# Designing a minibinder against a mitochondrial import inner membrane translocase subunit

The target is a mitochondrial import inner membrane translocase subunit from Eurotiomycetidae.

Target sequence: MDQSLDVSKLSDADKKELSQHLQNESQKAAIQQNVHHLADTCWKKCITSKITSGRLDKNEEACASNCVDRWMDTNLAVLKHLETLQRQ

Starting binder sequence: MSYKDFFKEIVIIFIMAIAFIKGLEEKVPDPKEKAKKIKIRWNSFKKRYKEFKKENKNKKLSPLESFLQKMIDTLVDYGDDLIKKILDLVKNN

Every structure and binding effect described here is a computed prediction, not a measurement.

## Round 1: K4R and V28I

Changing the binder with K4R and V28I is predicted to boost binding. In helix 1, R4 keeps lysine's contact with target M72 and salt bridge to D73, and also pairs with D69. Arginine's broad charged group may suit these neighboring acids. The binder's loop residue 28 only grazes the target, before and after. Both changes enter the template, the best design so far, on which the next round builds.

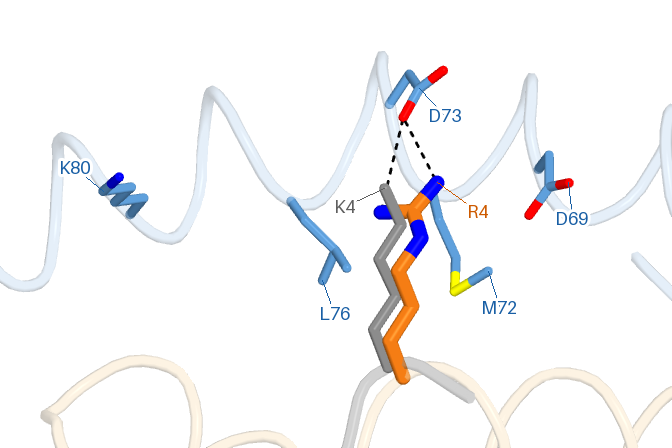
K4R beside target D69, M72 and D73, with the old side chain gray, the new one orange and target residues blue. These views use one predicted model apiece and draw its polar contacts as dashes; a bond that most other predictions lack is treated as absent in the text.

## Round 2: A19P and K70E

With A19P and K70E, the design ranks better. In binder helix 1, A19 rests against target W43 and I51, whereas proline only brushes W43. Position 70, in helix 3, hydrogen-bonds to target Q27 with either side chain. These contacts do not explain the gain. Both changes are carried forward.

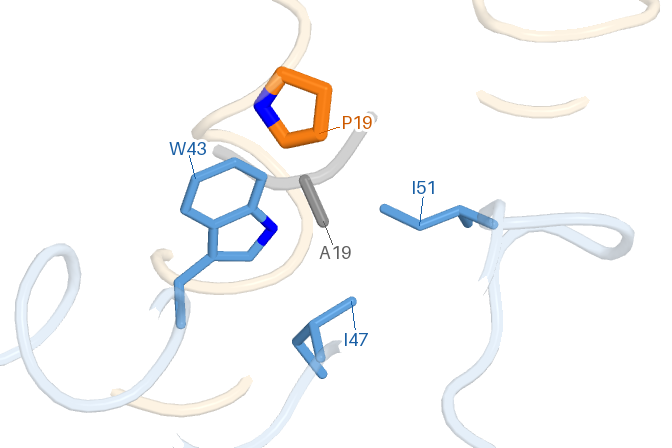
A19P near target W43, I47 and I51.

## Round 3: V11M and M16V

V11M with M16V is computed to be unfavorable. In binder helix 1, V11 sits against target L38, A39 and V68, and methionine also reaches V35. Shortening residue 16 keeps target L56 but loses R55. Crowding at 11 or lost reach at 16 could be responsible, and the template stays.

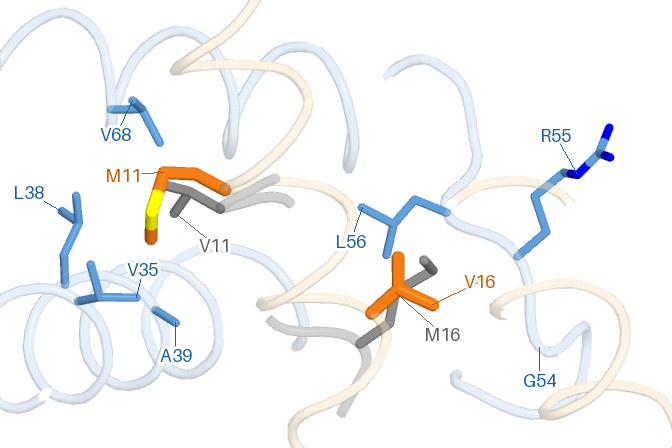
V11M and M16V with target V35, L38, A39, R55, L56 and V68.

## Round 4: V11W, F14V and Y78L

The combination of V11W, F14V and Y78L makes the design far less likely to bind, by the model. No reliable bound structure emerges, so the new contacts are unknown. Tryptophan may be too large for valine's place, but the binder also gives up the rings that meet target V35 (F14) and Q32 (Y78). None is kept.

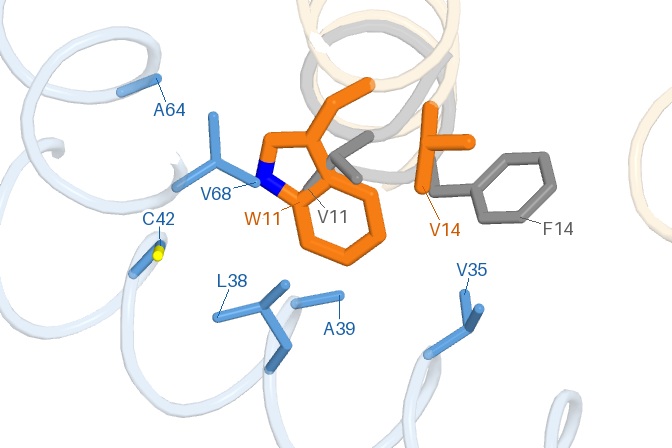
V11W and F14V with target V35, L38, A39 and V68.

## Round 5: R4K, K8V and I18E

After R4K, K8V and I18E, predicted binding is much weaker. Binder residues 4 and 8 both lose their salt bridges to target D69, and V8 also loses the hydrogen bond to S65 and contact with M72. E18 keeps isoleucine's neighbors but puts a negative charge beside target D40. Leaving D69 without these partners may contribute, though no change is isolated. All are dropped.

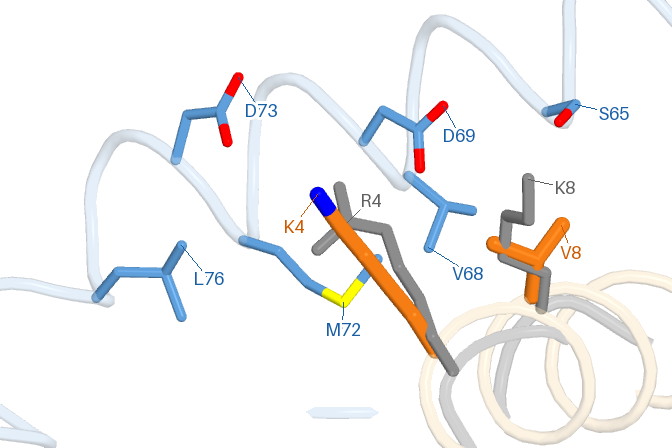
K8V and R4K facing target S65, V68, D69, M72 and D73.

## Round 6: V11F and P29M

V11F and P29M together rank far worse. F11 adds contacts with target V35 and C42, but binder F7 loses V35 and L38, and I15 loses C42. In the loop, M29 forms a backbone hydrogen bond with target T52. The ring at 11 seems to displace its neighbors, which fits the poor showing of methionine and tryptophan there. The template is unchanged.

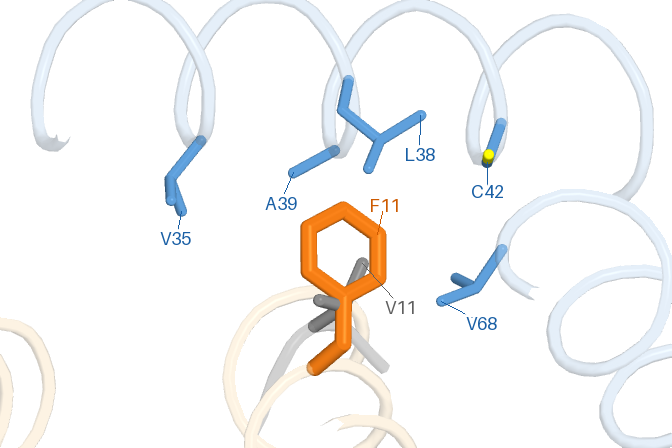
V11F among target V35, L38, A39, C42 and V68.

## Round 7: I12Y and M16N

The pair I12Y and M16N is predicted to diminish binding. In binder helix 1, Y12 settles against target E61 and A64, which isoleucine only skims, but N16 loses R55 and L56. As in round 3, methionine's long nonpolar chain may be missed. Neither change is adopted.

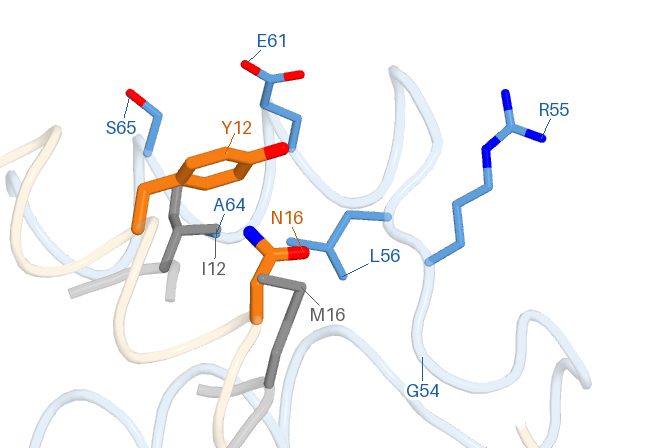
I12Y and M16N near target R55, L56, E61 and A64.

## Round 8: K8R, I18E and K34Y

With K8R, I18E and K34Y, predicted binding is stronger. Binder R8 keeps the salt bridge to target D69 but loses the hydrogen bond to S65. In helix 2, Y34 lies against target I51 and G54, giving up lysine's hydrogen bond to the I51 backbone. Binder K27 gains a backbone hydrogen bond to that residue and contact with W43, so a better seated loop may account for the gain.

E18 again sits beside target D40, which suggests it is not the sole cause of round 5's decline. All three changes join the template.

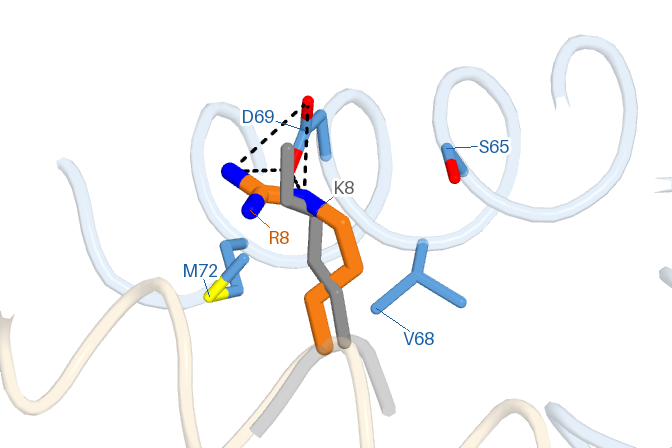
K8R with target S65, V68, D69 and M72.

## Round 9: F14Y and K27A

F14Y and K27A leave predicted binding about the same. Binder Y14 adds target H36 to its V35 contact, while Y78 loses H36. A27 gives up target W43 and the hydrogen bond to T48 but keeps the backbone bond to I51, which needs no particular side chain. The template stands.

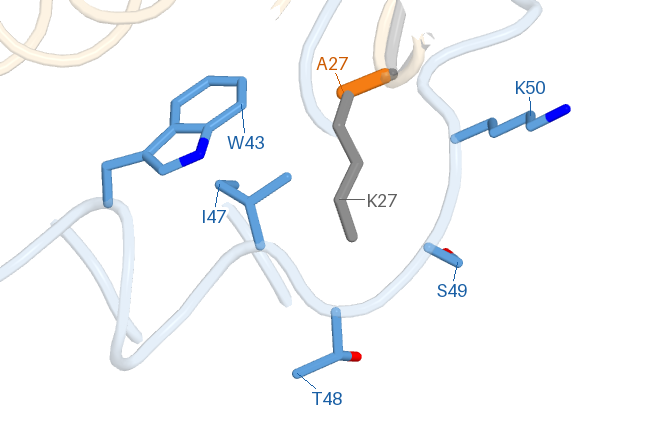
K27A beside target W43, I47 and T48.

## Round 10: P29A and L64E

P29A with L64E is computed to be roughly neutral. The binder's loop residue 29 trades target K50 for T52 and a backbone hydrogen bond with I51. In helix 3, E64 still touches target L76 but loses L79, so leucine seems dispensable here. Neither is retained.

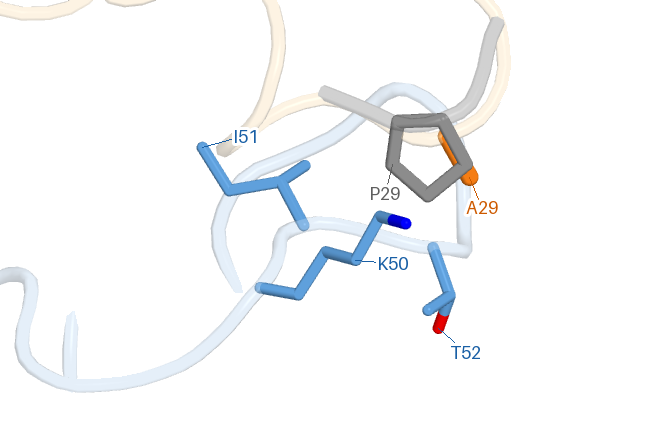
P29A beside target K50, I51 and T52.

## Round 11: F14Y and E70K

Given F14Y and E70K, the design ranks level with the template, which stays. Binder Y14 again touches target V35 and H36, and K70 maintains the hydrogen bond to Q27. That neutral amide can pair with either charge, hinting that round 2's gain owes more to proline.

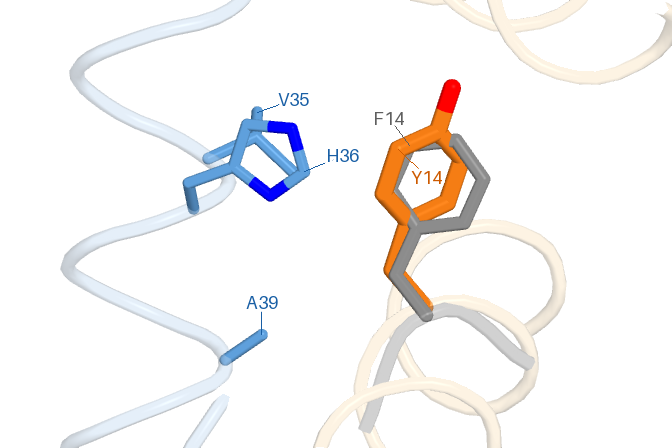
F14Y with target V35, H36 and A39.

## Round 12: K27A, L64E and E70K

Combining K27A, L64E and E70K has little predicted effect on binding. The binder again keeps its backbone bond to target I51, contact with L76 and hydrogen bond to Q27, while shedding W43 and T48 at position 27 and L79 at 64. These losses appear tolerable even together. Nothing is carried forward.

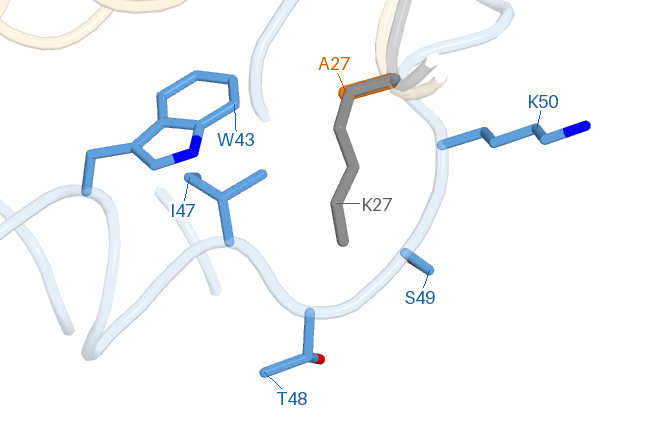
K27A near target W43, T48 and K50.

## Round 13: R8A, R41K and P63L

R8A, R41K and P63L make the design less likely to bind, by the model. Binder A8 loses the salt bridge to target D69 and only grazes that helix. In helix 2, K41 fails to maintain arginine's salt bridge to target E61, while L63 shifts from target Q86 to E83. Lost packing or charge pairing could explain the decline. The template remains.

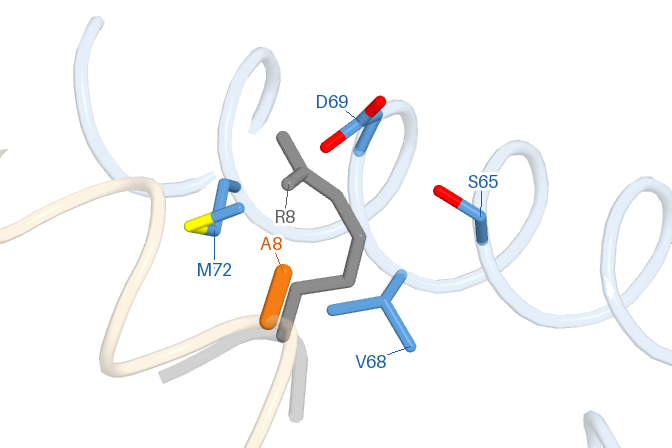
R8A facing target S65, V68, D69 and M72.

## Round 14: P63A and F67L

With P63A and F67L in binder helix 3, the ranking hardly moves. A63 loses target Q86, and L67 keeps L76 but loses L79. This end of the interface seems to accept smaller side chains. Both changes are set aside.

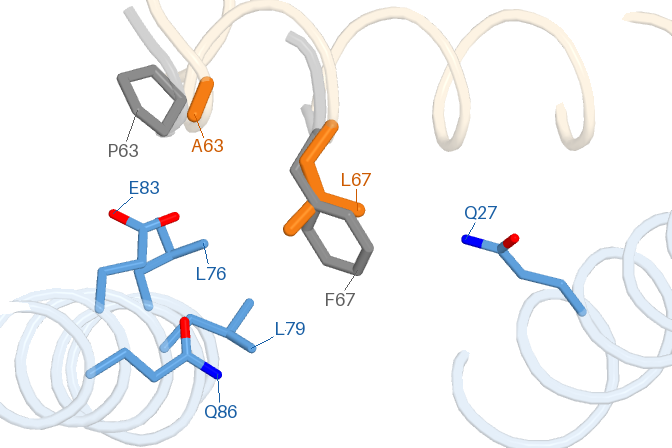
F67L and P63A near target L76, L79, E83 and Q86.

## Round 15: R8K and P29E

Predicted binding holds steady with R8K and P29E. Binder K8 keeps the salt bridge to target D69 and regains the S65 hydrogen bond, so arginine is probably not the source of round 8's gain. E29 makes the same contacts as alanine, with target T52 and the I51 backbone. The template is kept.

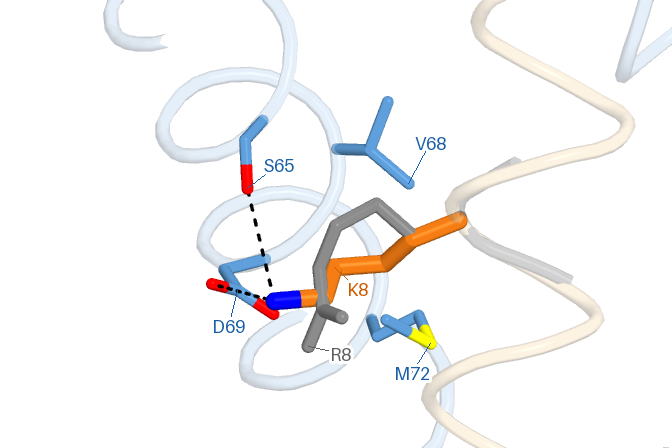
R8K with target S65, V68, D69 and M72.

## Round 16: K27A and Y78H

K27A plus Y78H is computed to make little difference. Binder A27 behaves as before. In helix 3, H78 reproduces tyrosine's contacts with target Q32 and H36, including the hydrogen bond to H36, so either polar ring appears to serve. Neither change is taken up.

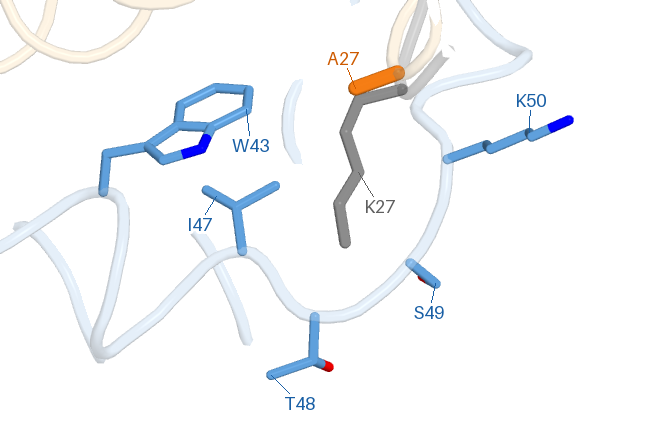
K27A with target W43, T48 and S49.

## Round 17: R4K and L24K

R4K and L24K yield a design that ranks about the same. Binder K4 keeps target M72 but loses its salt bridges and sits near the positive K80. In the loop, K24 leaves target W43 and approaches K44, also positive. The contacts suggest a cost that does not appear, casting doubt on how much R4 contributes. The template stays.

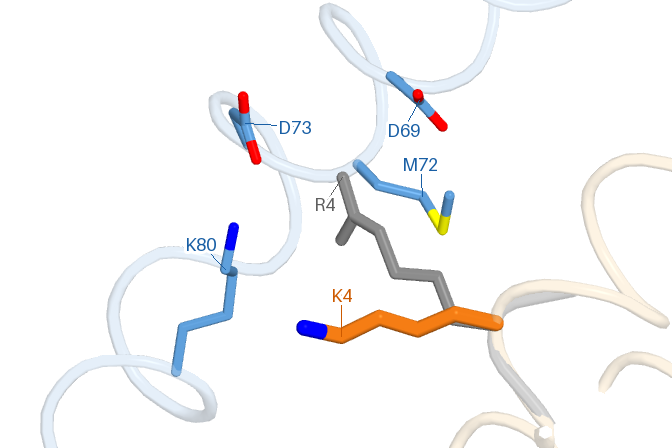
R4K near target D69, M72, D73 and K80.

## Round 18: R8I and E70K

With R8I and E70K, the design is about as likely to bind, by the model. Binder I8 forms no salt bridge but lies against target S65, V68, D69 and M72, while K70 still bonds to Q27. Sufficient packing may replace charge at 8, with the smaller valine and alanine falling short. The template is unchanged.

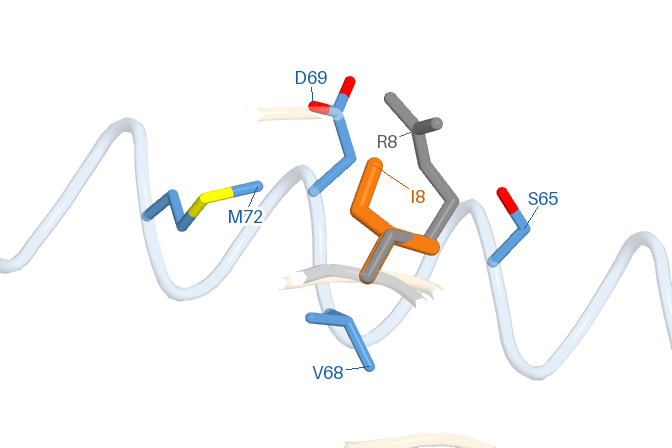
R8I against target S65, V68, D69 and M72.

## Round 19: R8K and I28F

R8K with I28F is predicted to diminish binding. Binder K8 makes the same contacts as in round 15, where it is tolerated, so suspicion falls on F28. The ring still touches target I51, but neighboring binder K27 loses W43 and its backbone bond to I51. The extra bulk may unseat the loop. Neither change is kept.

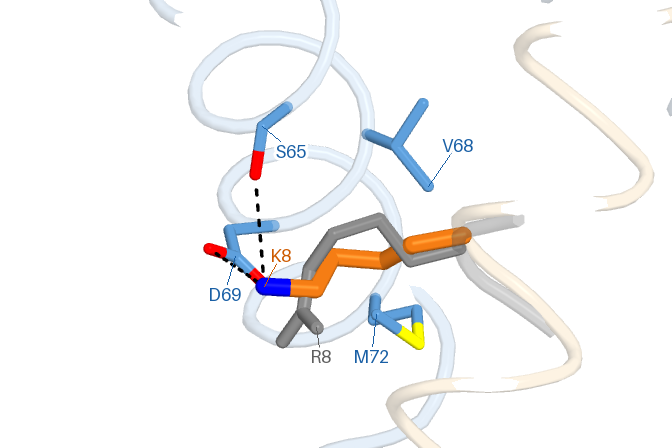
R8K beside target S65, V68, D69 and M72.

## The resulting design

The best design is the template from round 8, carrying K4R, K8R, I18E, A19P, V28I, K34Y and K70E. It ranks far better than the start, and its interface is predicted with confidence.

Final binder sequence: MSYRDFFREIVIIFIMAEPFIKGLEEKIPDPKEYAKKIKIRWNSFKKRYKEFKKENKNKKLSPLESFLQEMIDTLVDYGDDLIKKILDLVKNN

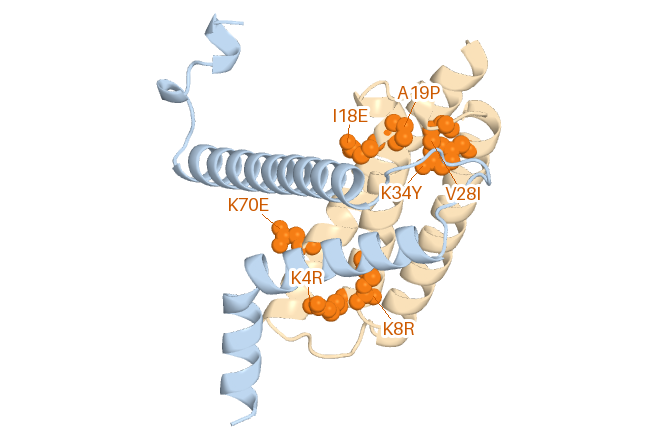
The whole final complex, with the target pale blue, the binder pale orange and side chains that differ from the start as orange spheres.

## What this target wants from a binder

The predictions favor a nonpolar face on binder helix 1, where F7, V11, F14 and I15 cover target V35, L38, A39, W43, V68 and M72. They favor a small residue at 11 and methionine at 16, against target L56. Position 8 accepts lysine or arginine paired with target D69, or isoleucine packed there. R41 pairs with target E61 and R4 with D69 and D73, though neither is shown to be essential.

Around target I51, the favored arrangement has binder I28, Y34 and a backbone hydrogen bond from residue 27, whose side chain matters little. Binder helix 3 tolerates changes at 63, 64, 67 and 70, and either tyrosine or histidine at 78 beside target H36.

The changes to avoid are larger residues at 11, shorter ones at 16, alanine or valine at 8, and phenylalanine at 28. Each comes paired with other changes, so these cautions are inferences.